Researcher: What surface does this 93-residue minibinder cover? The target is an S-adenosyl-L-methionine hydroxide adenosyltransferase C-terminal domain-containing protein from a Chloroflexota bacterium.

Target sequence: MGFPLTDFGEVITSVTTLPLPQPYQAADGSVVGHIIHIDSFGNLITDIKSNDLPQARQAITIEAGEQLIFGLSRTYAEGSGLLALIGSDGYLEIALKEGNASVFLDAQVGDEVRIR

Starting binder: SSEVSDFIELLKRYQDEYPELAEDPDQFGEFLEIVIRKFFEEHGLDDEDIMDSMIENAKKLLSEEDVSRQEVIETLPRQLRLVILMKRRREAQ

Predicted complex (target, then binder):
């Protein structure tokens, strides 16, 4: 049946139906990815896969909004403040320990996340 | 670069001031914390969340058996350069 997805700017204009760009390597060598989902806890799920990360993962730096995250955590329980980890589905996720990362960063689906 | 030089000079200065911390493997994390905090102070860097995250990561790396102290020291100047570039970008707006 014809969906109202078509022409009236209703549900089909929601950001949830728009295709997002794939991650790419910028001219400066950084990997640029995007937030593709924000979960009910405010965690940011990106399109950056573990294979998109440099092999020296302890040396990576992640830029999201006006914040830098140094290195990866193994679990949400490690560390303090903003943290980044590879989720069970193999994608990079950003969280705020004891907080809401999407609120803290004022983040939206489609926003860039950079691996420096 | 000048950020690398500044960090190395600061390390040398603080090795002279805190030799007990700098020479003790169990306290090297506290030594690096002092140096990182002083670097932020000397460069007018005031983002405490970024500073704390950098210090926490440095201490975590020191606790890993397959990461040497030298590798941690070599990572820090690049991270500090990124912090400075981010500050400059905010100030240019």
């Amino acid at each position: 049946m014809g969906f109202p997805l078509t022409d009236f700017g209703e549900v089909i204009t929601s950001v949830t139906t728009l295709p997002l760009p794939q991650p790419y390597q910028a001219a400066d060598g950084s990997v640029v990815g995007h937030i593709i989902h924000i979960d009910s806890f405010g965690n940011l799920i990106t399109d950056i896969k573990s294979n998109d990360l440099p092999q020296a993962r302890q040396a990576i730096t992640i830029e999201a909004g006006e914040q830098l995250i140094f290195g990866l955590s193994r679990t949400y329980a490690e560390g303090s403040g903003l943290l980044a980890l590879i989720g069970s589905d193999g994608y990079l996720e950003i969280a705020l320990k004891e907080g809401n990362a999407s609120v803290f960063l004022d983040a939206q689906v489609g926003d860039e996340v950079r691996i420096r | 670069s000048s950020e690398v030089s500044d960090f190395i000079e600061l390390l040398k200065r603080y090795q002279d001031e805190y030799p007990e911390l700098a020479e003790d493997p169990d306290q090297f994390g506290e030594f690096l914390e002092i140096v990182i905090r002083k670097f932020f102070e000397e460069h007018g860097l005031d983002d405490e969340d970024i500073m704390d995250s950098m210090i926490e990561n440095a201490k975590k790396l020191l606790s890993e058996e397959d990461v040497s102290r030298q590798e941690v020291i070599e990572t820090l100047p690049r991270q500090l350069r990124l912090v400075i570039l981010m500050k400059r970008r905010r100030e240019a707006q």

Modeller: Binder helices 4 and 5 lie across strands and loops where the target's hydrophobic L68 and F70 sit beside polar T61 and charged E63, E66 and R116. All structures and binding outcomes here come from computation, and none is measured.

Researcher: What does the replacement L82->A do in helix 5?

Modeller: The prediction is essentially unchanged, so the starting binder remains the working design. Leucine rests against target T61 and R116, while alanine only grazes them and L68. Bulk here appears dispensable.

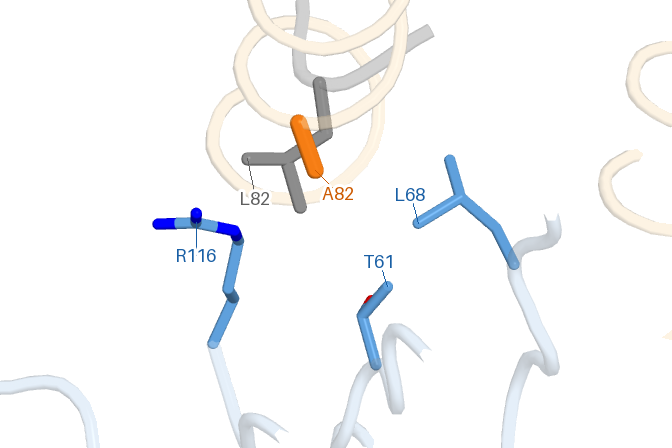
L82->A beside target T61, L68 and R116, with the old side chain gray, the new one orange and target residues blue. Each close-up shows one of several predicted models, with close polar atoms joined by dashes; the text goes by what most predictions agree on, which may be fewer bonds.

Researcher: And M54->L, in helix 4?

Modeller: It outperforms the start in silico and is carried forward. Both side chains meet target F70, and binder I50 gains contact with target L68. Branched, less flexible leucine may fit the ring more snugly.

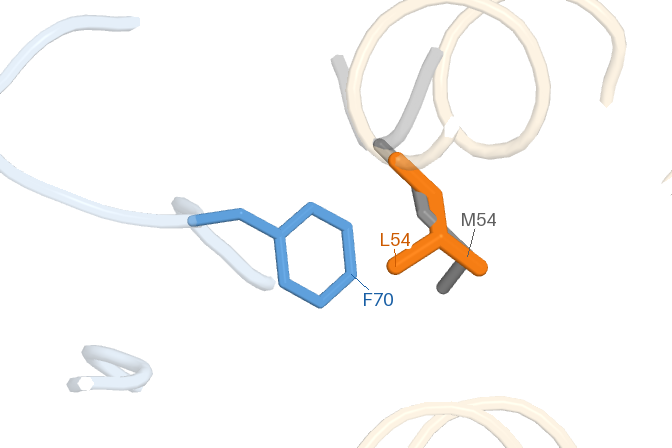
M54->L beside target F70.

Researcher: What about L82->D?

Modeller: That comes out behind in the prediction and is dropped. Aspartate hydrogen-bonds to target T61 but gives up leucine's contact with target R116, and binder N57 loses its bond to the target's Q58 backbone. Since alanine is tolerated, the likely cost is partly burying a charge.

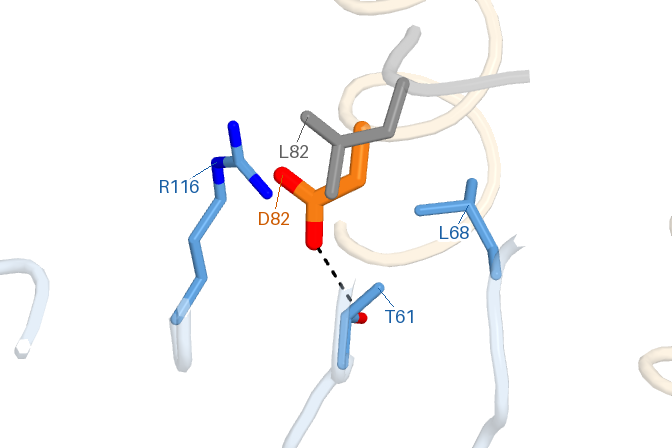
L82->D with target T61, L68 and R116.

Researcher: How does T75->I/R90->I fare?

Modeller: It ties in silico, and neither replacement is kept. Binder position 75 touches target A59 either way, while I90 trades arginine's backbone hydrogen bond with target E66 for packing against it. That bond seems to be replaceable.

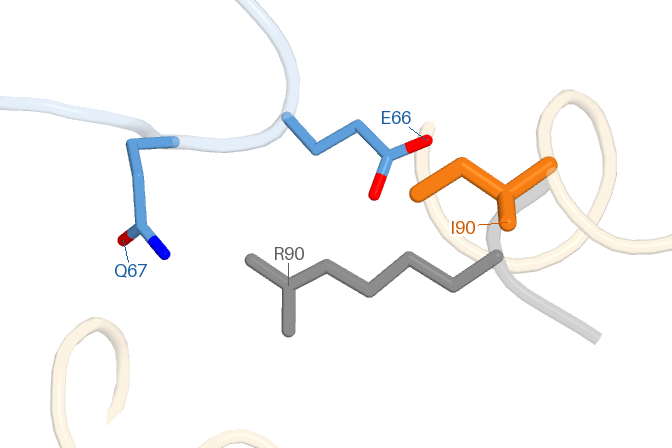
R90->I near target E66 and Q67.

Researcher: What happens with E48->Q?

Modeller: The prediction stays level, so E48 remains. Neither side chain at this helix 4 position keeps in touch with the target, which probably explains why removing the charge matters little.

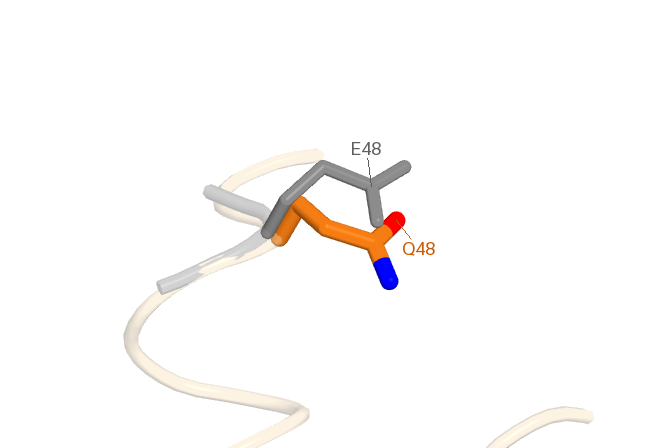
E48->Q, with no target residue close enough to draw.

Researcher: And the trial with R78->H/L82->M/R90->E?

Modeller: It underperforms in silico and is set aside. The hydrogen bond from binder position 78 moves from the target's A59 backbone to that of R116, and methionine keeps leucine's partners. Binder E90 replaces a bond to target E66 with a like charge beside it. Repulsion is plausible, though the trial does not isolate it.

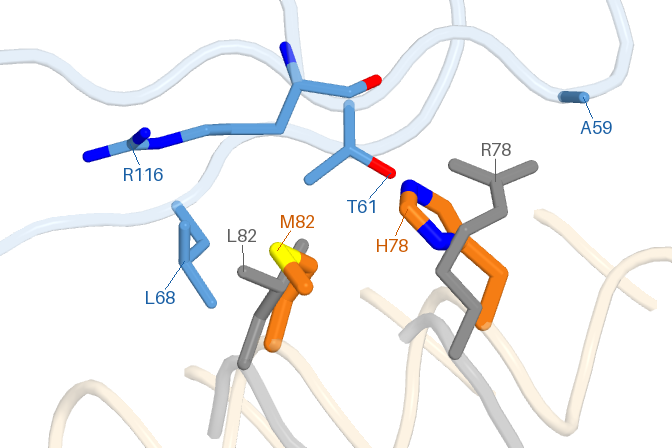
L82->M and R78->H among target A59, T61, L68 and R116.

Researcher: What comes of L54->Y/R90->K?

Modeller: The pair falls behind in the prediction and is discarded. Tyrosine still meets target F70, and lysine retains the backbone bond to target E66. However, binder I50 loses target L68, and binder N57 its bond to target Q58. The larger ring may displace helix 4, but lysine could share the blame.

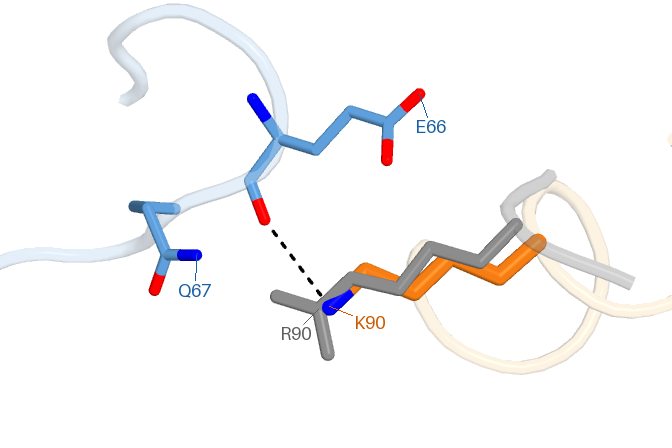
R90->K near target E66 and Q67.

Researcher: And L54->E alone?

Modeller: It underperforms by a wide margin in silico, so leucine stays. Glutamate still reaches target F70, while binder N57 loses its bond to target Q58. A carboxylate against that ring probably sheds water without gaining a compensating partner.

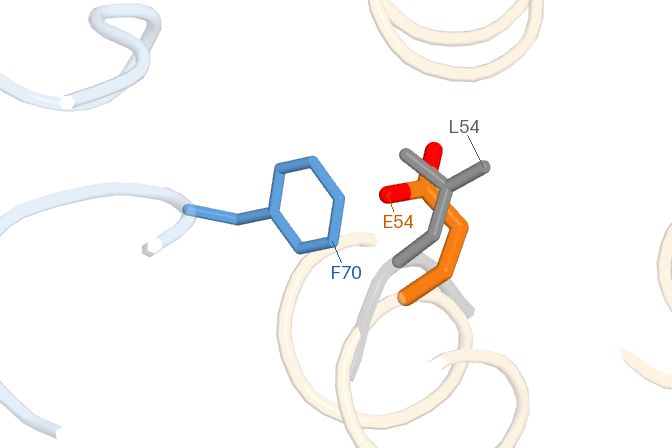
L54->E beside target F70.

Researcher: How about N57->T/R89->K?

Modeller: This comes out behind in the prediction, and neither is adopted. Threonine keeps contact with target F70 but lacks asparagine's bond to the target's Q58 backbone. Lysine preserves the salt bridge to target E63 and no longer sits close to positive target R116. That suggests threonine is the costlier replacement, without proving it.

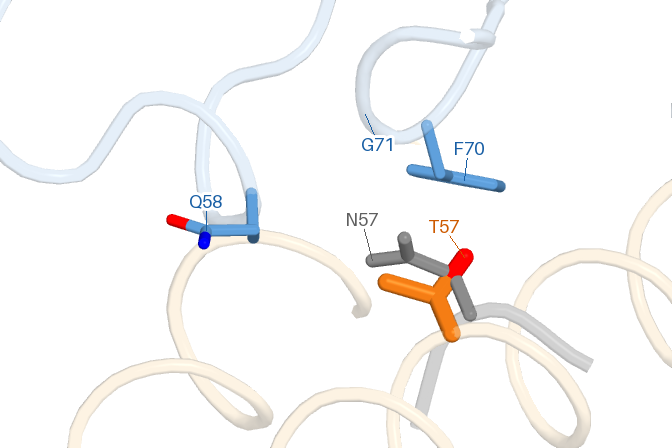
N57->T with target Q58, F70 and G71.

Researcher: What does L54->V/L82->R/R89->Q give?

Modeller: It underperforms the working design in silico and is dropped. Valine still touches target F70. Binder R82 takes over the salt bridge to target E63 but lies near the like charge of target R116, while binder Q89 has no lasting partner. Less bulk at 54 or the relocated charge could each contribute.

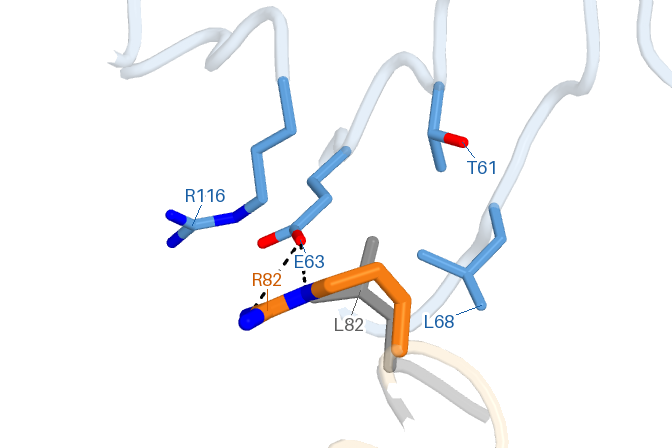
L82->R among target T61, E63, L68 and R116.

Researcher: And Q79->L, in helix 5?

Modeller: It lands far behind in the prediction, so glutamine stays. Both residues lie against target F70, and binder N57 loses its bond to target Q58 while new contacts appear elsewhere. Those shifts hardly explain so large a drop. Possibly this spot needs a polar group.

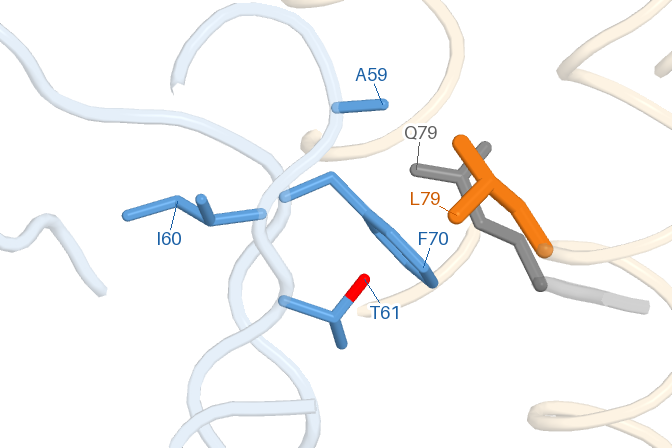
Q79->L with target A59, I60, T61 and F70.

Researcher: What about D47->N/S53->N/N57->F?

Modeller: The trio comes out ahead in the prediction and joins the working design. In a binder loop, N47 bonds to the target's E66 backbone, where aspartate had no stable contact. Binder N53 bonds to the target's L68 backbone and leans on F70, which serine only brushed. Phenylalanine gives up the bond to target Q58 but spreads over Q58, F70 and G71. Broader packing and new backbone bonds may both help, and the credit cannot be divided.

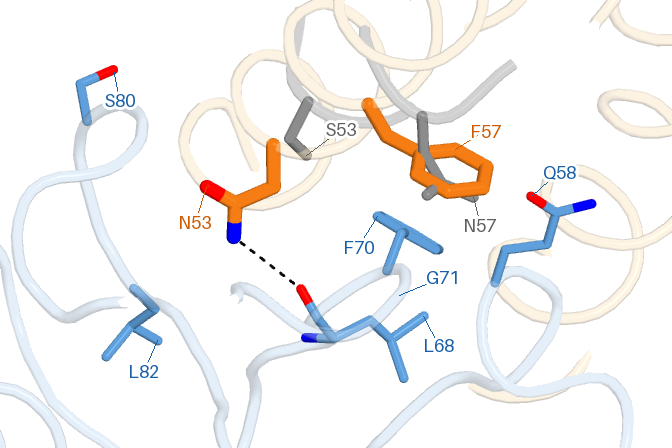
N57->F and S53->N with target Q58, L68, F70, G71, S80 and L82.

Researcher: What does T75->I do by itself?

Modeller: It makes no appreciable difference in silico, and threonine is retained. In this working design, neither residue holds a contact with the target, so extra hydrophobic surface has little to meet.

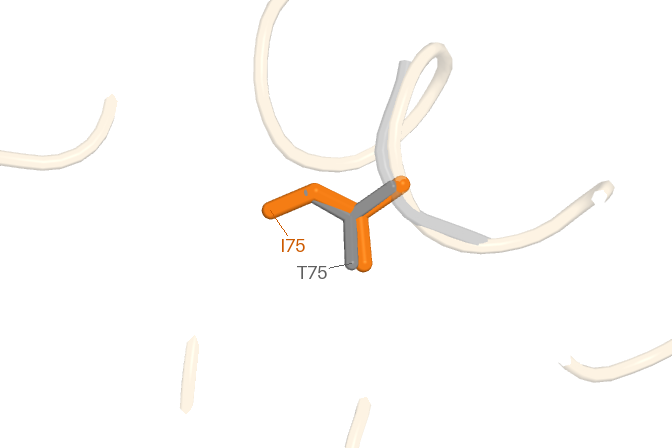
T75->I, with no target residue near enough to show.

Researcher: And L54->F/F57->R/M86->A?

Modeller: That underperforms heavily in silico and is not kept. Binder F54 and R57 both touch target F70, and arginine bonds to the target's Q58 backbone but loses G71. Methionine spanned target E63, E66, Q67 and L68, whereas alanine scarcely reaches E63 and L68. Lost packing there and crowding around target F70 are both possible causes.

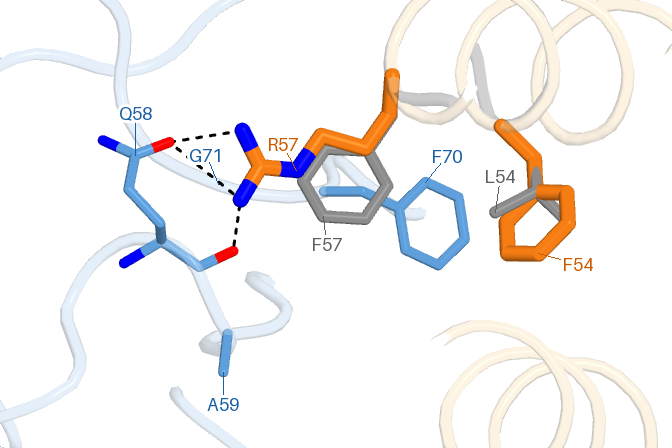
F57->R and L54->F with target Q58, A59, F70 and G71.

Researcher: How does Q79->H compare?

Modeller: The two are about even in the prediction, so Q79 stays. In this working design, glutamine hydrogen-bonds to target T61 and the A59 backbone while touching F70. Histidine keeps the target T61 and F70 contacts and bonds to the Q58 backbone instead. Set beside leucine's result, this suggests the position needs hydrogen-bonding ability.

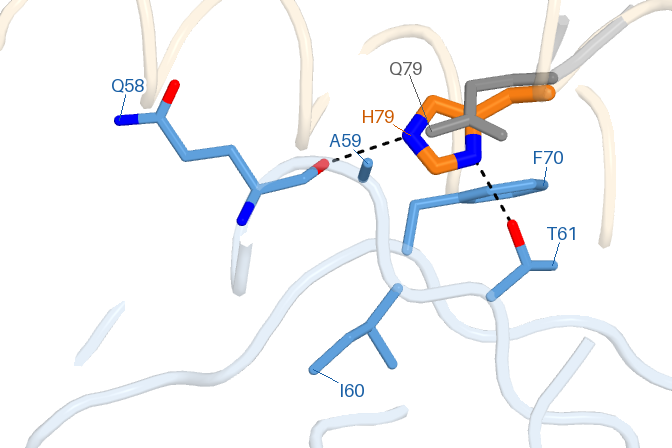
Q79->H among target Q58, A59, I60, T61 and F70.

Researcher: What about M86->L/R90->I?

Modeller: Together they outperform the working design in silico, and both are kept. Leucine holds target E63 and L68 while releasing E66 and Q67. Isoleucine stays against target E66 but forgoes arginine's salt bridge to E63 and bond to the G65 backbone. These losses do not explain the gain, though compact, less flexible side chains may settle more easily. Neither replacement is tested alone.

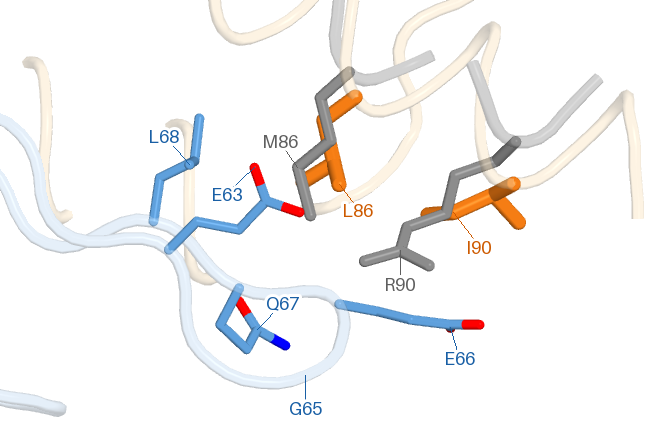
M86->L and R90->I with target E63, G65, E66, Q67 and L68.

Researcher: Which design is best overall?

Modeller: The one carrying D47->N/S53->N/M54->L/N57->F/M86->L/R90->I. It comes out far ahead of the start in the prediction, with a confidently modelled interface.

Its sequence: SSEVSDFIELLKRYQDEYPELAEDPDQFGEFLEIVIRKFFEEHGLDNEDIMDNLIEFAKKLLSEEDVSRQEVIETLPRQLRLVILLKRRIEAQ

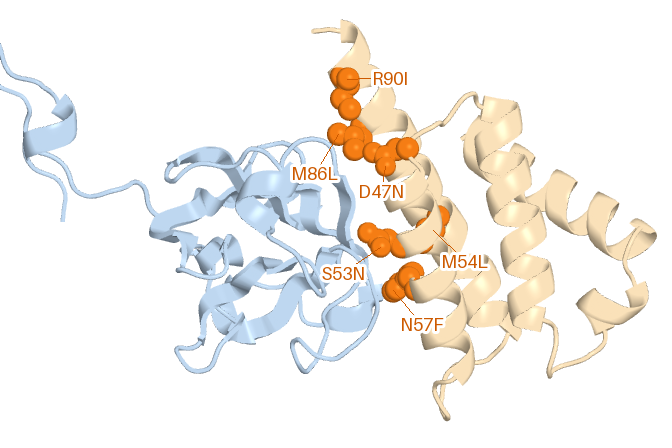
The whole final complex, with the target pale blue, the binder pale orange and side chains that differ from the start as orange spheres.

Researcher: What does this target want from a binder?

Modeller: The predictions favor a largely hydrophobic cover over target F70 and L68, supplied by binder I50, L54 and F57 in helix 4 and V83 and L86 in helix 5, with I90 against target E66. Leucine at 54 has the clearest support, since the other retained replacements arrive in groups.

Around that cover, they favor polar groups that reach the target's backbone. In the final model, binder N47, E56, K60 and R78 bond to target E66, S80, L72 and R116 respectively. Binder N53 rests on target F70, and binder R89 pairs with target E63. Binder position 79 does best with a hydrogen-bonding side chain, glutamine or histidine, while 82 accepts leucine or alanine, and 48 and 75 are indifferent to the replacements tried.

The predictions argue most strongly against glutamate at binder position 54 and leucine at 79, and also against aspartate at 82. Aromatic rings at 54, arginine at 57 or 82, alanine at 86 and glutamate at 90 deserve caution, though that evidence comes only from combined replacements.